Designing a helical minibinder against human Hikeshi

A protein surface that mixes charged and nonpolar side chains poses two problems at once. Its nonpolar groups favor being covered, while its charged groups resist losing water unless they are given polar partners in return. Human protein Hikeshi (HIKESHI) presented such a site, made of strands and loops in which acidic residues lay near proline, isoleucine and methionine.

Target sequence: MFGCLVAGRLVQTAAQQVAEDKFVFDLPDYESINHVVVFMLGTIPFPEGMGGSVYFSYPDSNGMPVWQLLGFVTNGKPSAIFKISGLKSGEGSQHPFGAMNIVRTPSVAQIGISVELLDSMAQQTPVGNAAVSSVDSFTQFTQKMLDNFYNFASSFAVSQAQMTPSPSEMFIPANVVLKWYENFQRRLAQNPLFW

The starting design was an 83-residue minibinder with three helices: SPIQEEFEKLMEEARELFYEALELYEKGDKEEALRLFRKAAELYLKAAELAIKNNDPESYKRAIRYAEFAQKYAEIIQRRLEK

The predicted pose of the binder on its target:
């Protein structure tokens, strides 16, 4: 249902489902991670009127979990990049994961995804946009570029559950990447802020 | 209490069906996935009835939320099968 990517690591696609509406990825050696990408894998959208709230959790100095709302993924925005490097000493926020049923070691952080009503999500404020205040035009541009590429490429792919264990059998038409590149450049040239 | 124990059993059974339905859908077995989402929703609704009998509004809200979630997935799959 979801994927999680950290630069220089293998993509994770096997989230631990801790409830019908809650999914967790483990992030070993989290202190070396600056950014994490969260995206939707499958062809099953969120139910109508729902989306995913994305949280980051790490142990505090007492070993207790600290949860922080990073942001959201939705049917209209199925992928997002989150900066976590500035959050590792931040304050916790209200969250739906509680202290229940999620086991971790002291050096492992977690990405939590909670499927929630869009109206409930709209009332939440992600931690660290102001506190990490280094969200700049580059980060926003990169997020828009990844969203655009993901949406384009996913229209030609099968879900990972439909792939064989052998990685060799899936094809993308050779010109898909070029078409995306040309379209994105044209739009950017017409409006550098279209993203 | 016996009612609470039956509630938790129904919730666990429904959860197992919901998980299995997700796996079947991802494997392309949409018709079997549809049946299991509907069955999970039915069990969640039965659990909600027990929460009423047990005067437990938080358990009721949780069971209803999960029933609605399973029903929304079934609706999505049904529409896709009709195309």

All structures and outcomes here were computed rather than measured, so each judgment about binding is a prediction drawn from a modelled interface. Each mutant was made from the running best and compared with it. At first this was the starting design, which had no reliable placement on the target.

The first mutant carried R65L/I76L/R80E, all in binder helix 3, and the modelled interface remained as poor as before. The replacements exchanged two positive side chains for a nonpolar and a negative one, and shifted the branch point of a third side chain. Neither design docked convincingly, so there were no contacts to explain the result.

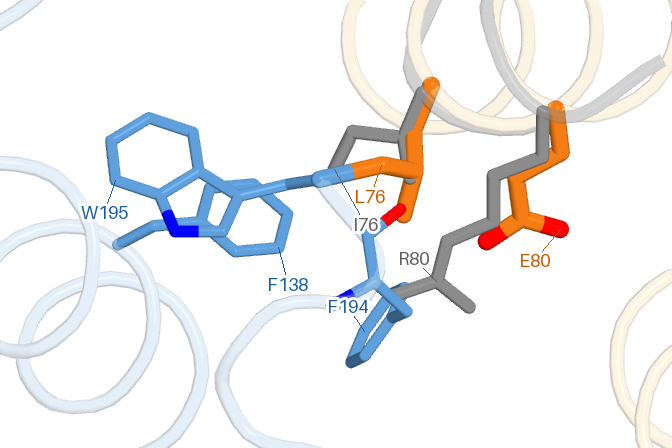
Binder replacements I76L/R80E are shown with target Phe138, Phe194 and Trp195, the old binder overlaid on the new pose, with old side chains gray, new ones orange and target residues blue. In every panel, a dashed line is a polar contact in that particular model; the text counts only contacts that most of the models share.

With E68L/I76L/R80E, the modelled interface was again no better. Leucine in place of binder Glu68 made helix 3 more hydrophobic, but such a surface helps only when it meets a complementary one, and no dependable pose emerged.

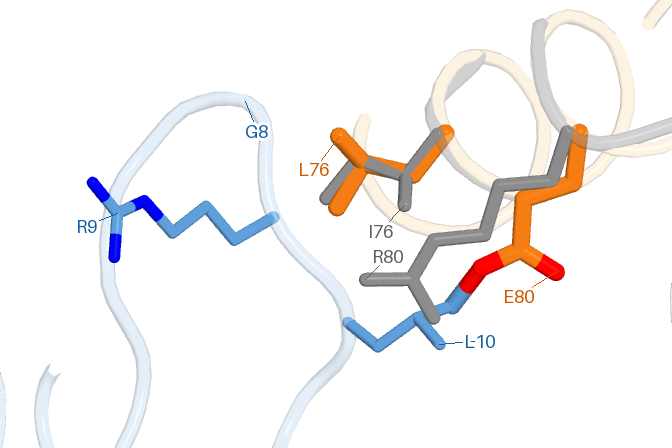
I76L/R80E is shown with target Gly8, Arg9 and Leu10, the old binder overlaid on the new pose.

R15Y/F18H/F69H left the modelled interface equally poor. In binder helix 1, an arginine became tyrosine and a phenylalanine became the smaller, more polar histidine, as did a phenylalanine in helix 3. With the placement still uncertain, the comparison said little about the worth of the original side chains.

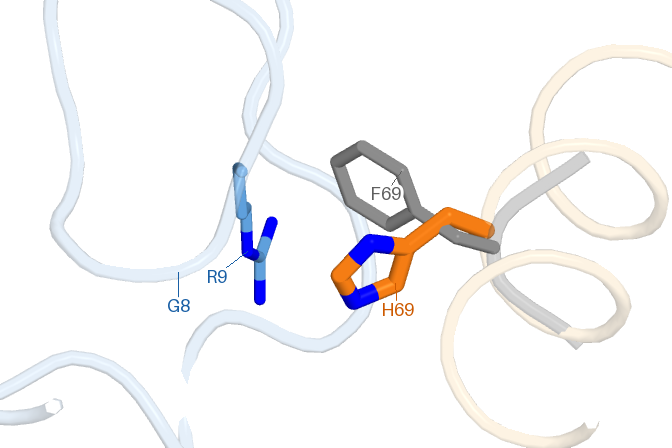
F69H is shown with target Gly8 and Arg9, the old binder superimposed on the new pose.

The mutant F18Y/I76L/R80E also made no headway with the modelled interface. This time binder position 18 kept its six-membered ring and gained a hydroxyl, but there was no trustworthy pose in which to look for a hydrogen-bond partner.

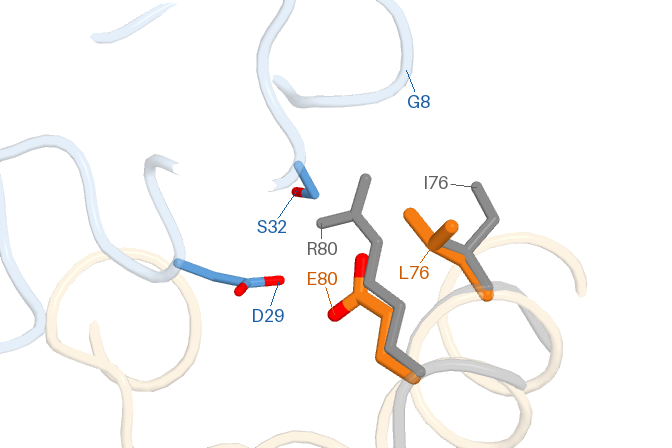
I76L/R80E appears with target Gly8, Asp29 and Ser32, the old binder overlaid on the new pose.

After E58W/I76L/R80E, the modelled interface was just as unconvincing. A large aromatic side chain near the beginning of binder helix 3 did not settle the pose in this combination, and the starting design remained the running best.

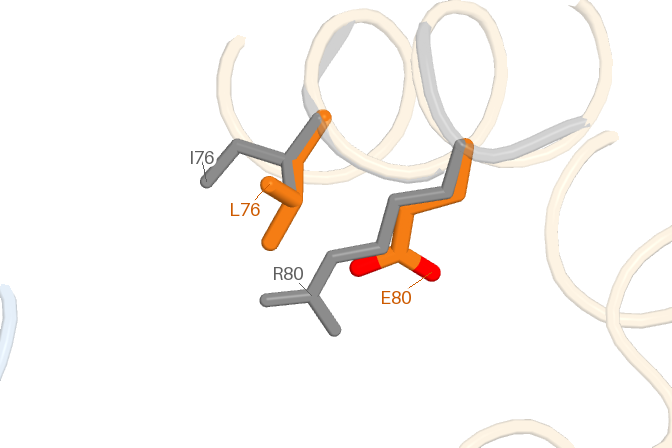
I76L/R80E is shown with the old binder overlaid on the new pose and no target residue near enough to draw.

Next came L45E/I52K/I76L/R80Q, and the modelled interface improved greatly. The binder now took a defined position, in which its Leu76 grazed the target loop at Pro45, Phe46 and Pro47. Binder Glu45 and Lys52 in helix 2 and Gln80 in helix 3 made no consistent contact with Hikeshi, so direct contacts at the replaced positions explained little of the gain.

One possibility was that exchanging two hydrophobic residues on helix 2 for charged ones made that face better suited to water and discouraged competing orientations. No replacement was isolated, however, and I76L had already appeared in mutants that did not improve. All four replacements were carried forward in the new running best.

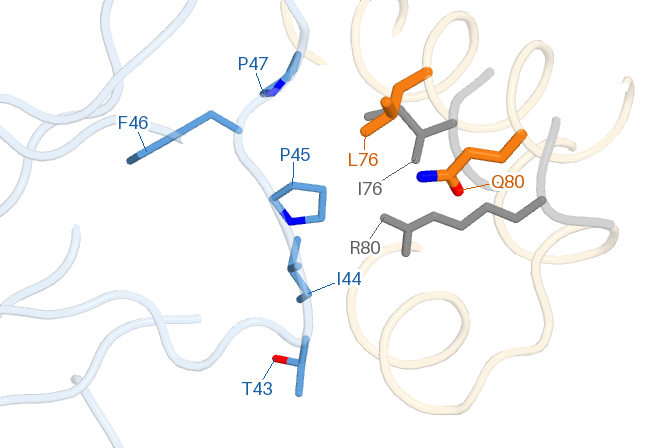
I76L/R80Q is shown with target Thr43, Ile44, Pro45, Phe46 and Pro47.

The single replacement E26Y, in binder helix 1, made the modelled interface deteriorate sharply. Glu26 had formed a hydrogen bond to target Thr43 and rested against Thr43 and Ile44, whereas the tyrosine mutant could no longer be placed reliably. Glutamate offers a flexible stem ending in a good hydrogen-bond acceptor, and a bulky, rigid ring probably could not reproduce that fit against the loop. Glu26 was retained.

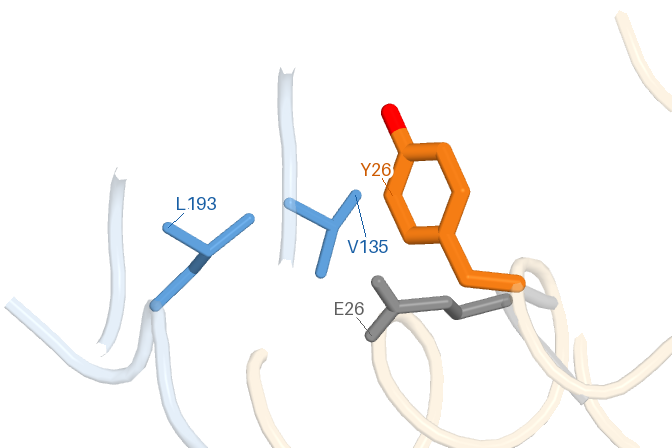
E26Y is shown with target Val135 and Leu193, the old binder superimposed on the new pose.

Q4I/N54L/Q80E left the modelled interface essentially unchanged. These positions, one in each binder helix, had no lasting contact with the target before or after replacement. The added nonpolar groups and negative charge apparently found nothing to engage, and the mutant was set aside.

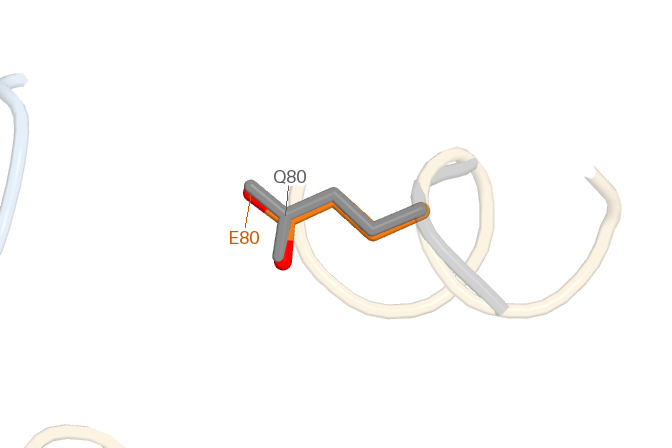
Q80E is shown with no target residue near enough to draw.

With M11K/R35E/L76M, the modelled interface improved slightly. Binder positions 11 and 35, in helices 1 and 2, stayed out of steady contact. At position 76, leucine had only brushed the target loop, whereas methionine packed against target Pro45. Its longer, unbranched side chain may have reached the proline ring more easily, although the accompanying replacements prevented a firm assignment of credit. This mutant became the running best.

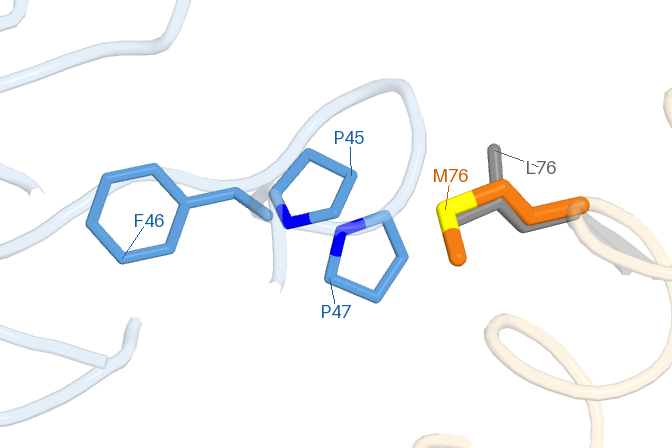
L76M is shown with target Pro45, Phe46 and Pro47.

When Q80E was tested alone, the modelled interface held about level. Neither side chain at binder position 80 engaged the target. Elsewhere, binder Arg65 lost a hydrogen bond to the backbone of target Val115, but also ceased to lie close to the like charge of target Lys22. The loss and the relief may have offset each other. The running best stayed as it was.

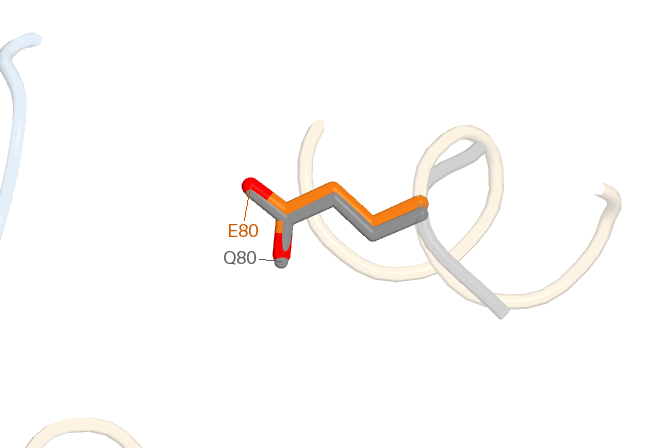
The Q80E replacement is seen in close-up, without any target residue in drawing range.

K83E, at the binder's C-terminus, made no appreciable difference to the modelled interface. Residue 83 lacked a regular target partner with either charge. Binder Lys72 gained packing against target Leu117, while binder Arg79 lost its salt bridge to target Glu48. Either these shifts balanced or neither mattered much, and the replacement was not kept.

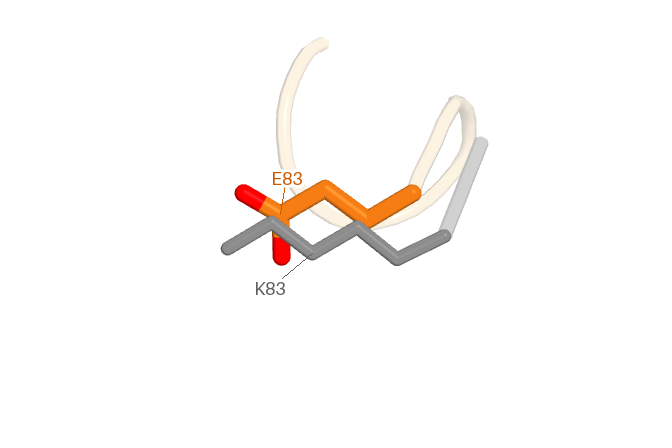
K83E is shown with no target residue close enough to include.

The mutant E35R/Q80E gave about the same modelled interface as the running best and was not adopted. Neither position made steady contact with Hikeshi. Since Q80E alone had been neutral, restoring binder Arg35 seemed to cost nothing, which suggested that the earlier gain from M11K/R35E/L76M owed little to R35E.

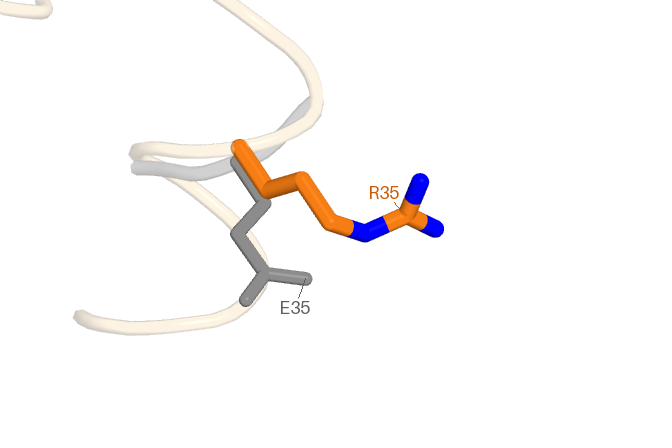
E35R is seen in close-up, with no target residue in drawing range.

With R65T/Y73F, both in binder helix 3, the modelled interface deteriorated severely, and the pose became unreliable. Arg65 had formed a salt bridge with target Asp21 and a hydrogen bond to the backbone of target Val115, despite lying near target Lys22. Tyr73 had lain against target Ile44 and Pro47 while hydrogen bonding to the backbone of Pro45.

Threonine lacks the reach and charge of arginine, and phenylalanine keeps the ring of tyrosine but lacks its hydroxyl. The mutant therefore probably lost polar anchors on both the acidic patch and the nonpolar loop of the target. The damage could not be divided between the two replacements, and both were discarded.

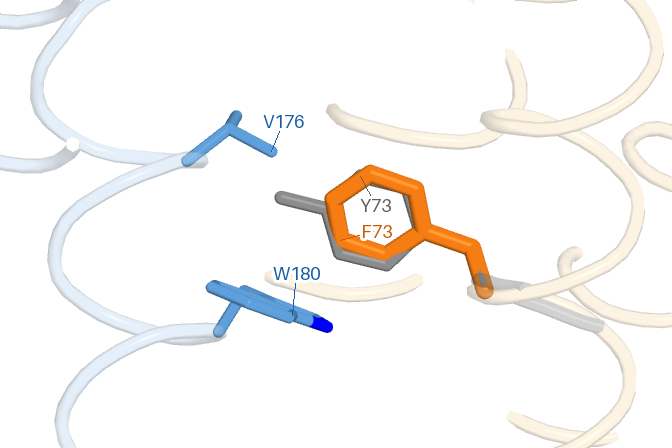
Y73F is shown with target Val176 and Trp180, the old binder overlaid on the new pose.

E23R/Q80E brought a slight improvement in the modelled interface and became the running best. Neither binder position 23, in helix 1, nor position 80 touched the target consistently in either design, so the contacts did not explain the gain. The neutral result for Q80E alone pointed to E23R or to the combination. A positive charge at position 23 might have suited the acidic site from a distance, but this remained conjecture.

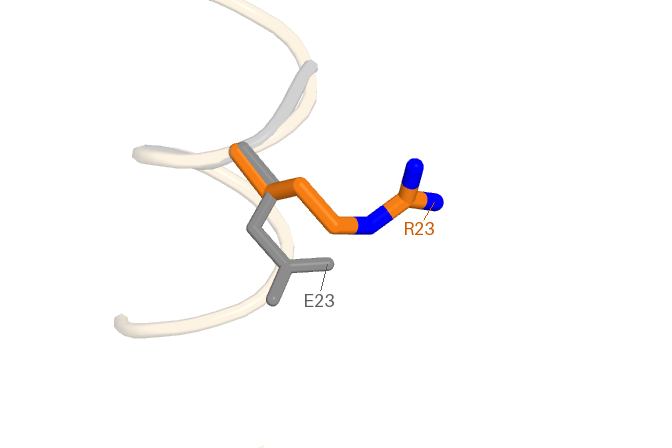
E23R is shown with no target residue near enough to draw.

Following K30R/I64K/E68M, the modelled interface was much as before. Binder positions 30, in helix 2, and 64, in helix 3, had no stable target partners in either form. Met68 in helix 3 settled against target Leu117, a nonpolar contact that Glu68 had not made. An added contact thus did not guarantee a better design, at least alongside these other replacements, and the mutant was not carried forward.

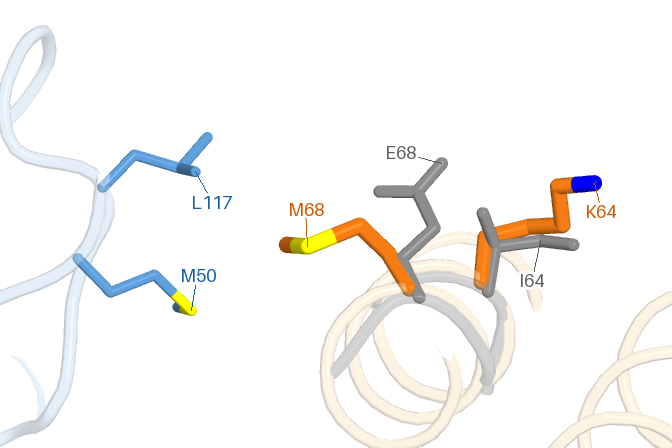
I64K/E68M is shown with target Met50 and Leu117.

The best design overall was the one produced by E23R/Q80E, which differed from the start by M11K/E23R/R35E/L45E/I52K/I76M/R80E. Its modelled interface was far better than that of the starting design and was predicted with confidence.

Final sequence: SPIQEEFEKLKEEARELFYEALRLYEKGDKEEALELFRKAAELYEKAAELAKKNNDPESYKRAIRYAEFAQKYAEMIQRELEK

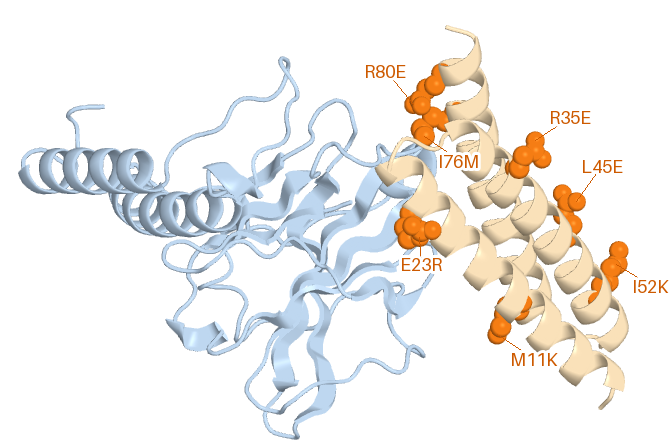
The whole final complex is shown with the target pale blue, the binder pale orange and the side chains that differ from the start as orange spheres.

Taken together, the predictions favored a binder that met the acidic patch of Hikeshi with arginines and aromatic rings. Binder Arg15 and Arg65 formed salt bridges with target Glu20 and Asp21, respectively. Binder Phe18, Tyr19, Tyr44, Tyr66 and Phe69 gathered around target Glu20, with Tyr44 adding a hydrogen bond. Phe69 also reached target Pro47, Met50 and Val115, and binder Lys72 helped cover Pro47 and Met50. Most of these roles were read from the final model and were not tested individually.

Along the target loop from Thr43 to Pro47, the predictions favored nonpolar packing secured by hydrogen bonds. This meant hydrophobic or aromatic side chains at binder positions 22 and 25, glutamate at 26, tyrosine at 73 and, more tentatively, a flexible methionine at 76. The salt bridge from binder Arg79 to target Glu48 appeared more dispensable. Away from the interface, charged residues at binder positions 45 and 52 accompanied the largest gain, while added hydrophobic residues at 4 and 54 brought no evident benefit. The changes that the predictions most clearly disfavored were a bulky ring in place of binder Glu26 and the joint removal of Arg65 and the Tyr73 hydroxyl.